# Tuning an antibody against ribosome-binding factor A

The target, a bacterial ribosome-binding factor A: MSNLLRQNSDGPRRPLRLGAELEREMPGMIREIVDVPTDMIVSVTGVSVTDDLSLAEVFFSVIGQSMTGVALERLLNKNRGKFRTAIAKRFVMRHHPDVKFRYDETPAKAARIEELLKQVRSGDL

The starting antibody, a pair of variable domains: VH: EVQLVESGGGLVQPKGSLKLSCAASGFTFSNSFMNWVRQAPGKGLEWVARIDLKLLGGVTYYADSVKDRFTISRDDSQSMLYLQMNNLKTEDTAMYYCVRISGDYWGQGTSVTVSS VL: DIQMTQSPASLSASVGETVTITCRASGNIGHSFAWFQQKQGKSPQLLVYNAYRLADGVPSRFSGSGSGTQYSLKINSLQPEDFGSYYCQHNGRSHSTFGGGTKLEIK

Computed backbone of the complex, before any changes:
Amino acid sequence: MSNLLRQNSDGPRRPLRLGAELEREMPGMIREIVDVPTDMIVSVTGVSVTDDLSLAEVFFSVIGQSMTGVALERLLNKNRGKFRTAIAKRFVMRHHPDVKFRYDETPAKAARIEELLKQVRSGDL
Amino acid sequence: EVQLVESGGGLVQPKGSLKLSCAASGFTFSNSFMNWVRQAPGKGLEWVARIDLKLLGGVTYYADSVKDRFTISRDDSQSMLYLQMNNLKTEDTAMYYCVRISGDYWGQGTSVTVSS
Amino acid sequence: DIQMTQSPASLSASVGETVTITCRASGNIGHSFAWFQQKQGKSPQLLVYNAYRLADGVPSRFSGSGSGTQYSLKINSLQPEDFGSYYCQHNGRSHSTFGGGTKLEIK
């Protein structure tokens, strides 16, 4: 059932295909549009596109200490017009989605839990 | 091309004041937090101050050695970074560098000498 | 605040040799770590960022390694243009710290 959308030439597979293409291209667009601090690693963790192709939500995680993930989210969203322009240059489409960035805390929370478990097993706690 | 050009350095007496400027070009200045870093003659690098984006409240941070004497500020409309230095001491003698973000670009520096 | 202990303070080596410079952080800084090169009379330039990534235009004979609290810069097959001073750096949100520096001189 899930992959029928990608096999239909005139169907709803376009949001999933666009999402996958954006996920591949977004790291490059981020580096071109904002100057990411050199002490930070930014990873795109997913892109979700609405069925009507009007909105692309870009999820990202961050490792580093000079900016918080929330601060980087605000910076990326300040520049969303530039991201829409960059999408227009990379993709031949009649209408281009708006872009919204969301900081994905899941990797940071998972890493903290694993660190606490290691400390318990080793006796550090 | 990213360019950072410092100015305003010179010779000043102890307890005097000086204001440094940095003219930025070739990037969206308002998207970057900015730093001042200094280097005393024959010595290593010392971080002095940081200013965040205005989007993030324009928060400022200072090294303990300059706190309450130096003030970092920015003018995003003119793409300018400033360092107001008050109550100068001989140990403030250094080359002062304008530094983008975490150090991906540095200006040529402007020399400050604090001497009687 | 994080302190950075860089060693050695000075180093003499011949062209073609391999040298290693080290930095130790007083606490875990992960990959919030960089190396800078400063040639005499010039501004510092970014050499390595994220502990291991080469800045644009840096020759592959340079390599950075380490994480946590221990970091190294290795220069393979030293060239005449490589001598000068090297600095490690940690960047935090409210403070940045440089190591004491290493002056690399050619014999």
């Amino acid at each position: 059932m899930s992959n029928l959308l990608r096999q239909n030439s005139d169907g709803p597979r376009r949001p999933l295909r666009l999402g996958a293409e954006l996920e591949r291209e977004m790291p490059g667009m981020i580096r071109e549009i904002v100057d990411v601090p050199t002490d930070m690693i930014v990873s795109v963790t997913g892109v979700s596109v609405t069925d009507d192709l009007s909105l692309a939500e870009v999820f990202f995680s961050v490792i580093g200490q000079s900016m918080t993930g929330v601060a980087l989210e605000r910076l990326l969203n300040k520049n969303r017009g530039k991201f829409r322009t960059a999408i227009a240059k990379r993709f031949v489409m009649r209408h281009h989605p708006d872009v919204k960035f969301r900081y994905d805390e899941t990797p940071a929370k998972a890493a903290r839990i694993e660190e606490l478990l290691k400390q318990v097993r080793s006796g550090d706690l | 091309e990213v360019q950072l050009v410092e100015s305003g350095g010179g010779l000043v007496q102890p307890k005097g004041s000086l204001k440094l400027s940095c003219a930025a070009s070739g990037f969206t200045f308002s998207n970057s937090f900015m730093n001042w870093v200094r280097q005393a003659p024959g010595k290593g690098l010392e971080w002095v101050a940081r200013i965040d984006l205005k989007l993030l409240g324009g928060v400022t941070y200072y090294a303990d050695s300059v706190k309450d004497r130096f003030t970092i500020s920015r003018d995003d409309s003119q793409s300018m970074l400033y360092l107001q230095m008050n109550n100068l001491k001989t140990e403030d003698t250094a080359m002062y560098y304008c530094v983008r973000i975490s150090g991906d670009y540095w200006g040529q520096g402007t020399s400050v000498t604090v001497s009687s | 605040d994080i302190q950075m202990t860089q060693s050695p303070a000075s180093l003499s080596a011949s062209v073609g040799e391999t040298v290693t410079i080290t930095c130790r952080a007083s606490g875990n800084i992960g990959h919030s770590f960089a190396w800078f090169q400063q040639k005499q009379g010039k501004s510092p330039q970014l050499l390595v960022y994220n502990a291991y990534r080469l800045a644009d235009g840096v020759p592959s004979r340079f390599s950075g390694s380490g994480s946590g609290t221990q970091y190294s810069l290795k220069i393979n097959s030293l060239q005449p243009e490589d001598f000068g001073s090297y600095y490690c750096q940690h960047n935090g949100r409210s403070h940045s710290t440089f190591g004491g520096g290493t002056k690399l001189e050619i014999k």

Residues are numbered sequentially along each chain, not by an antibody scheme. On the target, the site joins a helical face carrying Ala71, Arg74, Leu75, Lys78, Asn79 and Lys82 to two loops. One is acidic, with Asp35, Pro37, Thr38 and Asp39, and leads into the strand at Ile41. The other includes Gln65, Ser66 and Met67. The heavy chain covers the helix, and both chains reach the loops.

Every structure and outcome here comes from computation, with nothing measured in an experiment. Each candidate is built on the running best and compared with it.

## 1. Light-chain His90

The first candidate has lysine in place of light-chain His90, which hydrogen-bonds to the target's Gln65. Predicted binding is sharply reduced, and the model cannot place the antibody reliably. A long, charged side chain may fit poorly where a compact ring sat.

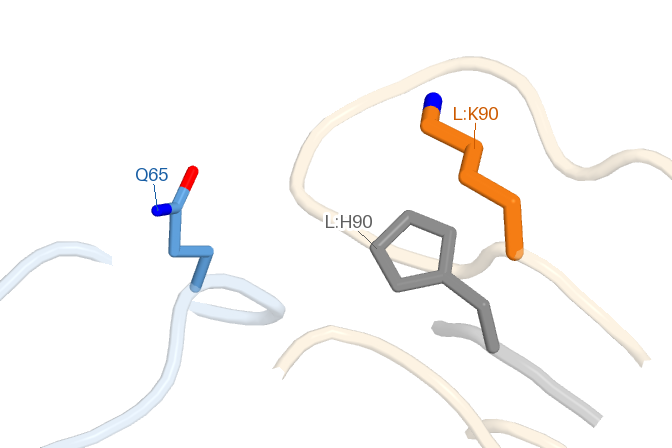
Lysine in place of light-chain His90 near the target's Gln65, with the old side chain gray, the new one orange and target residues blue. Dashes in these pictures mark polar contacts in a single prediction; the discussion ignores those that don't recur across predictions.

## 2. Heavy-chain Phe33

Arginine goes in place of heavy-chain Phe33, whose ring rests against the target's Pro37, Ser66 and Met67. The calculation strongly disfavors it.

The arginine hydrogen-bonds to the backbone of Ser66, but the ring's packing is gone and the antibody shifts. Heavy-chain Ser30 and Asn31 lose their bonds to the target's Lys78, and Asn31 meets the target's Ile33 and Val34. A charged group is probably a poor partner for proline and methionine.

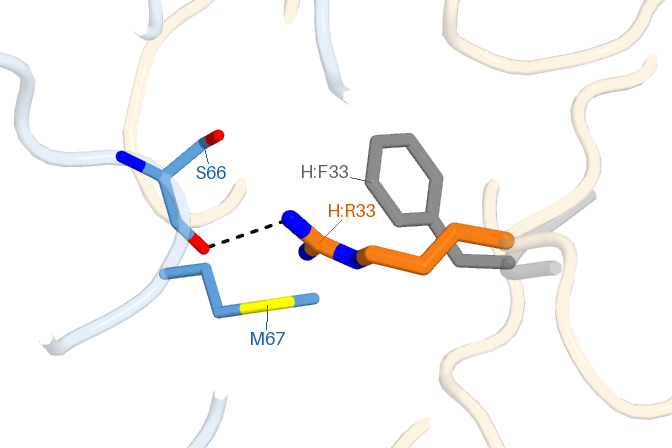
Arginine in place of heavy-chain Phe33 by the target's Ser66 and Met67, with the old binder laid onto the new pose.

## 3. Heavy-chain Arg50 and Leu56

This candidate pairs tyrosine in place of heavy-chain Arg50 with tryptophan in place of heavy-chain Leu56. The arginine hydrogen-bonds to the target's Ser66 backbone, while the leucine lies against its Ala71 and Arg74.

Predicted binding is greatly reduced, with no dependable arrangement of the complex. Losing the arginine's bond or crowding the helix could each be responsible.

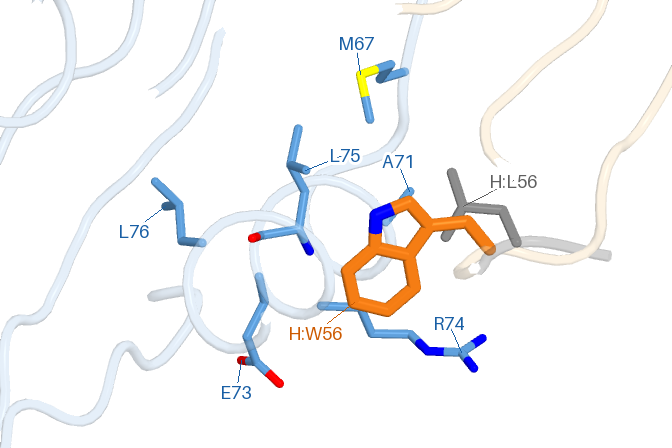
Tryptophan in place of heavy-chain Leu56, overlaid on the earlier pose near the target's Ala71, Arg74 and Leu75.

## 4. Light-chain Ser32 and Ser94

Here the light chain takes asparagine in place of Ser32 and aspartate in place of Ser94. Ser32 nestles against the target's Gln65 and hydrogen-bonds to its backbone, whereas Ser94 has no consistent target contact.

The pair is heavily disfavored by the calculation, and the binding geometry becomes uncertain. Asparagine may be too large for serine's niche, though the added charge could also matter.

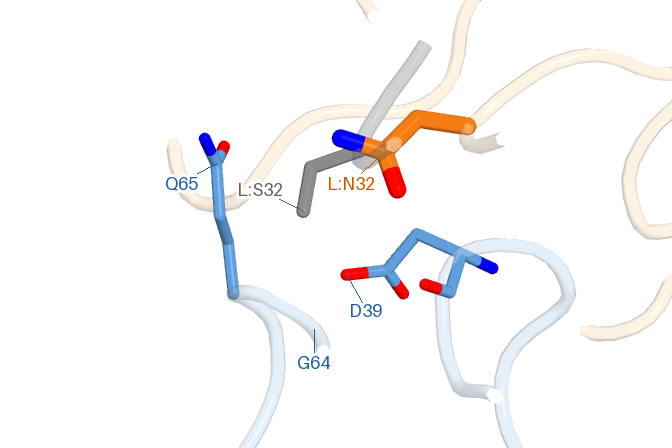
Asparagine in place of light-chain Ser32, with the target's Asp39, Gly64 and Gln65.

## 5. Heavy-chain Leu56

Glycine in place of heavy-chain Leu56 removes the side chain that touches the target's Ala71 and Arg74. Predicted binding is much reduced, and no trustworthy pose emerges. Glycine leaves nothing to cover this patch of helix and may also loosen the antibody loop.

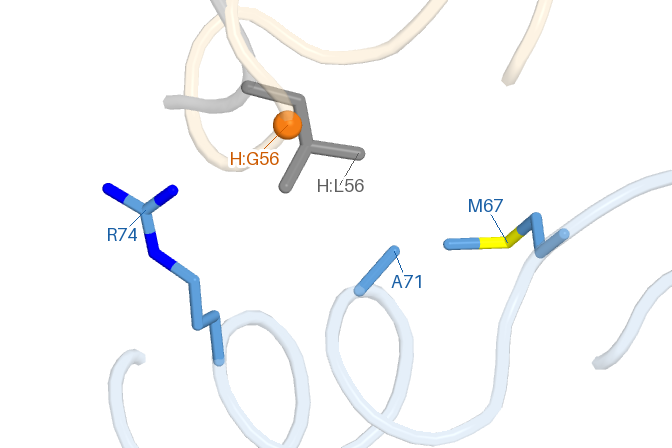
Glycine in place of heavy-chain Leu56, overlaid on the earlier pose beside the target's Met67, Ala71 and Arg74.

## 6. Heavy-chain Asn31

Next comes glutamate in place of heavy-chain Asn31, which touches the target's Leu75 and hydrogen-bonds to its Lys78 and Asn79. The calculation disfavors this by a wide margin and leaves the docking unresolved. An acid would seem to suit the nearby lysine, so the likelier problem is glutamate's extra length.

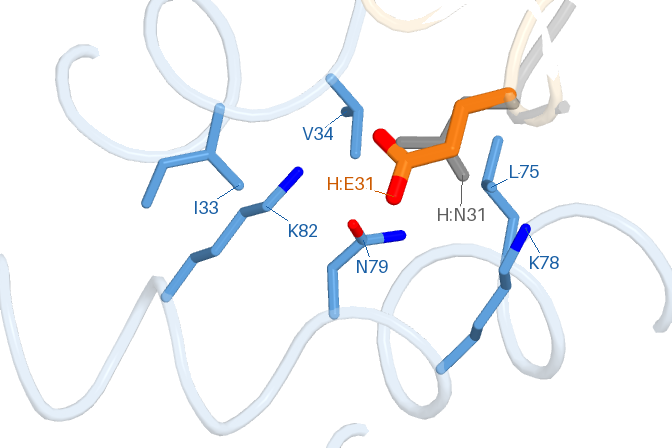
Glutamate in place of heavy-chain Asn31, overlaid on the earlier pose near the target's Leu75, Lys78, Asn79 and Lys82.

## 7. Light-chain Gly92

Alanine in place of light-chain Gly92 adds a methyl group to a residue that only grazes the target's Gln65 and Ser66. Predicted binding is steeply reduced, and the model loses confidence in the complex. Such faint contacts do not explain the result, but the loop may need a backbone shape that glycine adopts more easily.

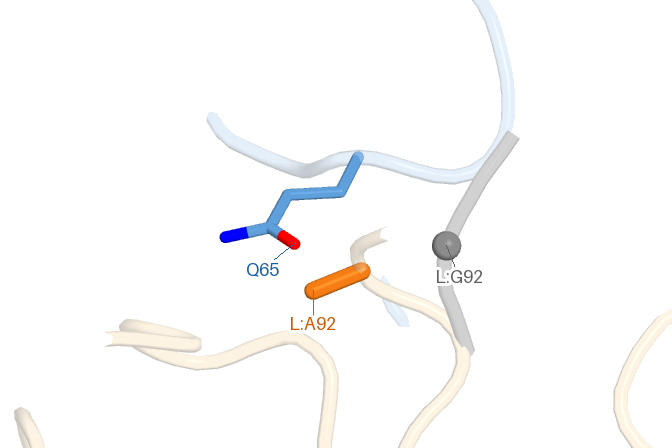
Alanine in place of light-chain Gly92, overlaid on the earlier pose by the target's Gln65.

## 8. Heavy-chain Leu56 and Ile101

The heavy chain receives valine in place of Leu56 and leucine in place of Ile101. Leu56 meets the target's Ala71 and Arg74, and Ile101 sits against its Asp35 and Pro37. Predicted binding is improved, and both replacements pass into the running best.

Each new side chain keeps its predecessor's partners, while heavy-chain Ser30 loses its backbone bond to the target's Lys78. The contacts show no obvious gain. A subtly better hydrophobic fit is plausible, but neither replacement can take the credit alone.

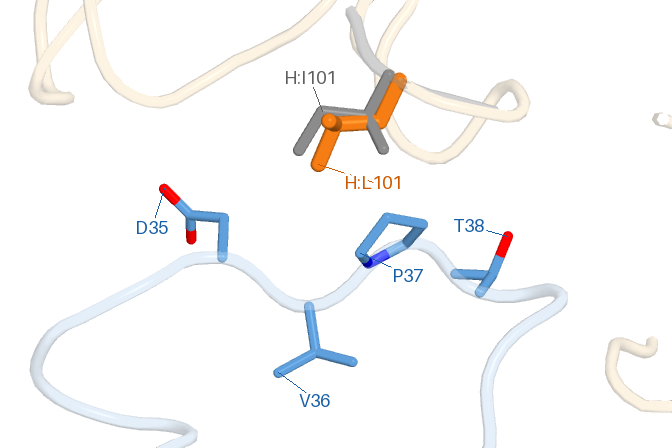
Leucine in place of heavy-chain Ile101, with the target's Asp35, Val36, Pro37 and Thr38.

## 9. Heavy-chain Leu101 and Asp104

This candidate combines glycine in place of heavy-chain Leu101 with serine in place of heavy-chain Asp104. The leucine covers the target's Asp35 and Pro37, and the aspartate just brushes its Thr38.

The calculation strongly disfavors the combination and offers no reliable placement. Uncovering the proline is a likely cost, although the aspartate might also help shape the antibody loop.

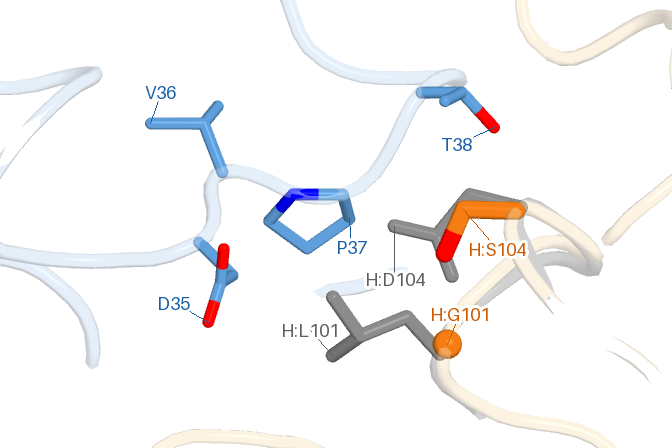
Glycine in place of heavy-chain Leu101 and serine in place of Asp104, overlaid on the earlier pose along the target's Asp35 to Thr38.

## 10. Heavy-chain Asn31 and Ser102

Tyrosine goes in place of heavy-chain Asn31, and histidine in place of heavy-chain Ser102. The asparagine contacts the target's Leu75, Lys78 and Asn79, and the serine hydrogen-bonds to its Asp39.

Predicted binding is severely reduced, leaving the pose in doubt. Both replacements put a ring where a short polar group sat, so either could crowd the interface.

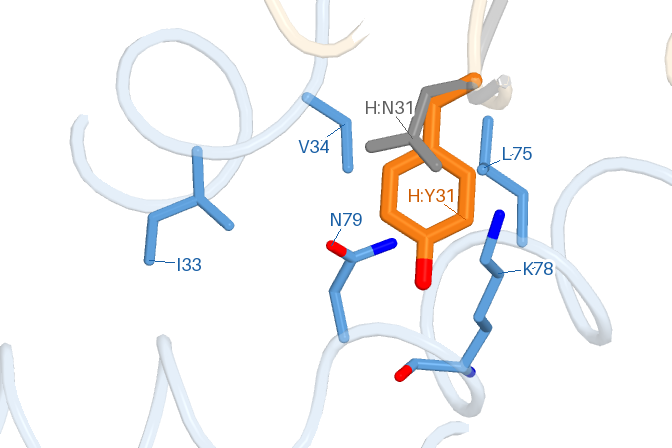
Tyrosine in place of heavy-chain Asn31, overlaid on the earlier pose near the target's Leu75, Lys78 and Asn79.

## 11. Heavy-chain Leu55

Glutamine is tried in place of heavy-chain Leu55, which lies across the target's Arg74, Leu75 and Lys78. It is heavily disfavored by the calculation, with no convincing complex. Arginine and lysine have hydrocarbon stems beneath their charged tips, and together with Leu75 these probably form a surface better suited to leucine than to an amide.

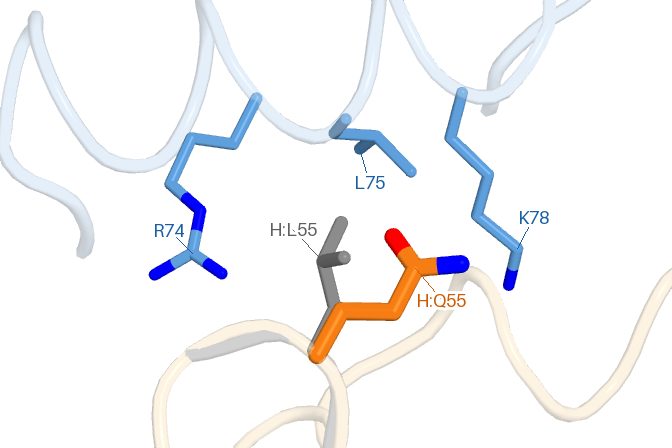
Glutamine in place of heavy-chain Leu55, overlaid on the earlier pose against the target's Arg74, Leu75 and Lys78.

## 12. Heavy-chain Ser102 and light-chain Ser32

The replacements are glycine in place of heavy-chain Ser102 and leucine in place of light-chain Ser32. These serines hydrogen-bond to the target's Asp39 and to its Gln65 backbone, respectively.

Predicted binding is greatly reduced, and the antibody's position is unclear. Both hydroxyls disappear and leucine adds bulk, but this candidate cannot separate those effects.

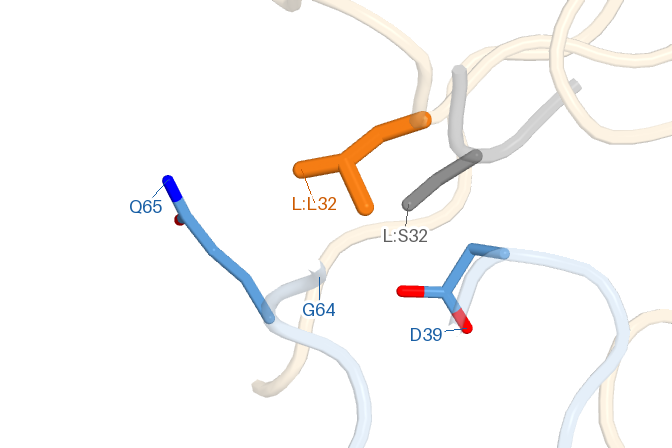
Leucine in place of light-chain Ser32, with the target's Asp39, Gly64 and Gln65.

## 13. Light-chain Ser32

Now leucine stands alone in place of light-chain Ser32, the neighbor of the target's Gln65. The calculation strongly disfavors it and fails to settle on a pose.

This replacement is therefore enough for a large predicted loss, which leaves the effect of glycine at heavy-chain 102 unknown. Together with the asparagine candidate, it suggests that there is little room here.

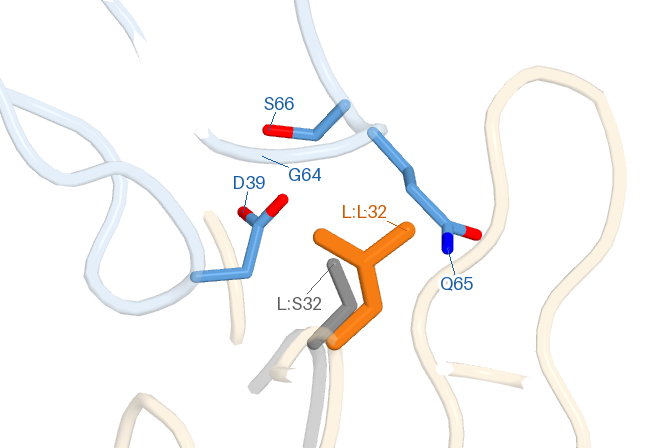
Leucine in place of light-chain Ser32, overlaid on the earlier pose near the target's Asp39, Gly64, Gln65 and Ser66.

## 14. Light-chain Ile29

Methionine goes in place of light-chain Ile29, whose backbone hydrogen-bonds to the target's Gln65 in the running best. Predicted binding is essentially unchanged, and the isoleucine stays.

The methionine makes no lasting target contact, and light-chain Ser32 and His90 also lose their contacts with Gln65. That this costs so little suggests the earlier losses at those two positions owe more to poor fit than to missing hydrogen bonds.

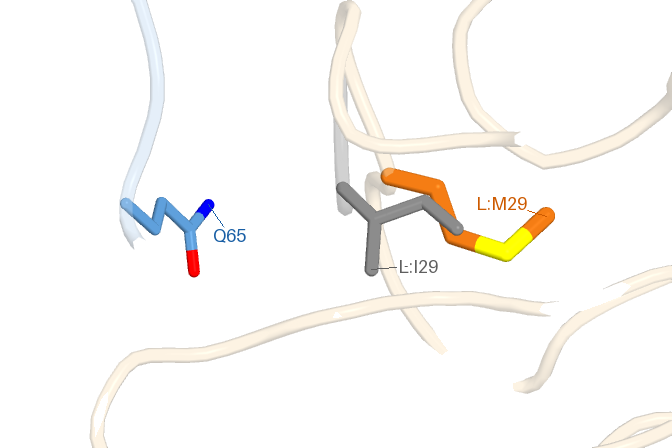
Methionine in place of light-chain Ile29, near the target's Gln65.

## 15. Heavy-chain Phe33

Tryptophan in place of heavy-chain Phe33 enlarges the ring that meets the target's Pro37, Ser66 and Met67. Predicted binding is sharply reduced.

The tryptophan reaches the same partners, but heavy-chain Leu53 loses touch with the target's Leu75, and light-chain Ile29 loses its bond to Gln65. The larger ring may disturb how its neighbors sit. With the arginine result, this points to a need for both phenylalanine's size and its nonpolar character.

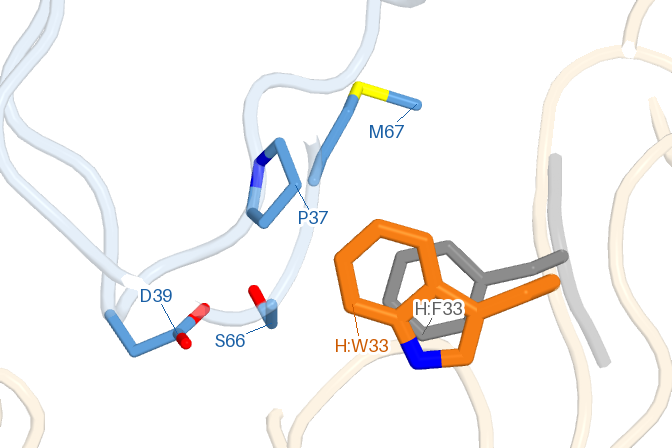
Tryptophan in place of heavy-chain Phe33, among the target's Pro37, Asp39, Ser66 and Met67.

## 16. Heavy-chain Asn31

This candidate has aspartate in place of heavy-chain Asn31, which touches the target's Leu75 and hydrogen-bonds to its Lys78 and Asn79. The calculation favors it, and it joins the running best.

Aspartate keeps the Leu75 contact and the Asn79 bond while forming a salt bridge with Lys78. Light-chain Ile29 loses its backbone bond to the target's Gln65. The gain probably comes from adding charge at asparagine's length, since the longer glutamate is disfavored, as is the candidate containing tyrosine.

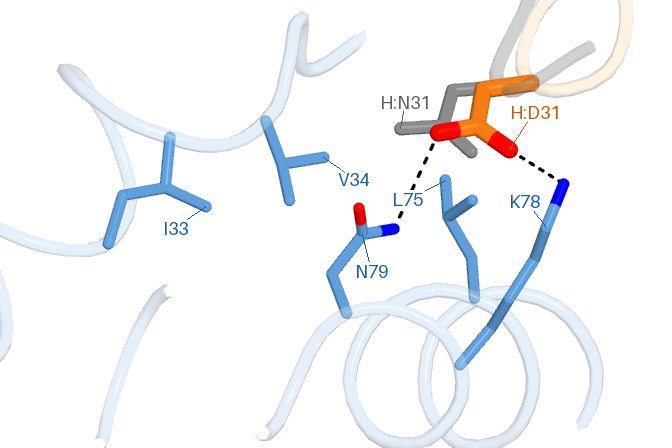
Aspartate in place of heavy-chain Asn31, with the target's Leu75, Lys78 and Asn79.

## What this target wants

The best design overall is candidate 16: VH: EVQLVESGGGLVQPKGSLKLSCAASGFTFSDSFMNWVRQAPGKGLEWVARIDLKLVGGVTYYADSVKDRFTISRDDSQSMLYLQMNNLKTEDTAMYYCVRLSGDYWGQGTSVTVSS VL: DIQMTQSPASLSASVGETVTITCRASGNIGHSFAWFQQKQGKSPQLLVYNAYRLADGVPSRFSGSGSGTQYSLKINSLQPEDFGSYYCQHNGRSHSTFGGGTKLEIK

It differs from the start by heavy-chain Asp31, Val56 and Leu101. Its predicted binding is greatly improved, and its interface is modelled with confidence.

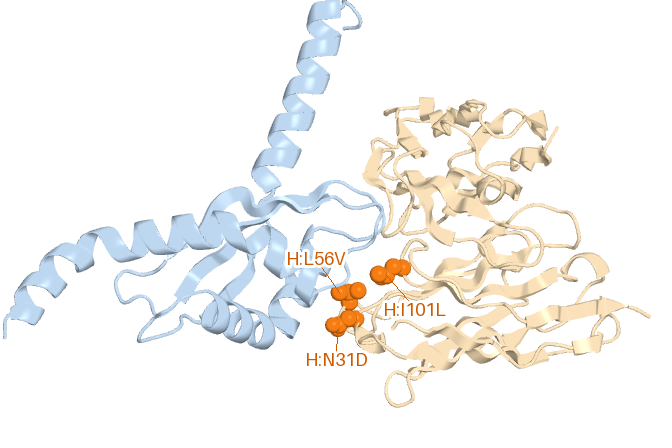
The final complex, with the target pale blue, the antibody pale orange and the side chains that differ from the start as orange spheres.

Along the target's helix, the predictions favor a short acid at heavy-chain 31, facing Lys78 and Asn79. Beside it they favor medium-sized hydrophobic side chains: leucine at heavy-chain 55 and valine at 56, covering the target's Ala71, Leu75 and the stems of Arg74 and Lys78.

At the target's loops, they favor heavy-chain Phe33 against Pro37 and Met67, with heavy-chain Leu101 also covering Pro37. Near the target's Gln65, they favor keeping light-chain Ser32, His90 and Gly92. Heavy-chain Arg50, Arg100 and Ser102 supply polar contacts to the target's Ser66, Asp35 and Asp39, though none is tested alone.

The changes to avoid, by these predictions, are added bulk at heavy-chain 31 or 33 and light-chain 32 or 92, lysine at light-chain 90, polar groups on the hydrophobic patches, and glycine where a side chain covers the helix.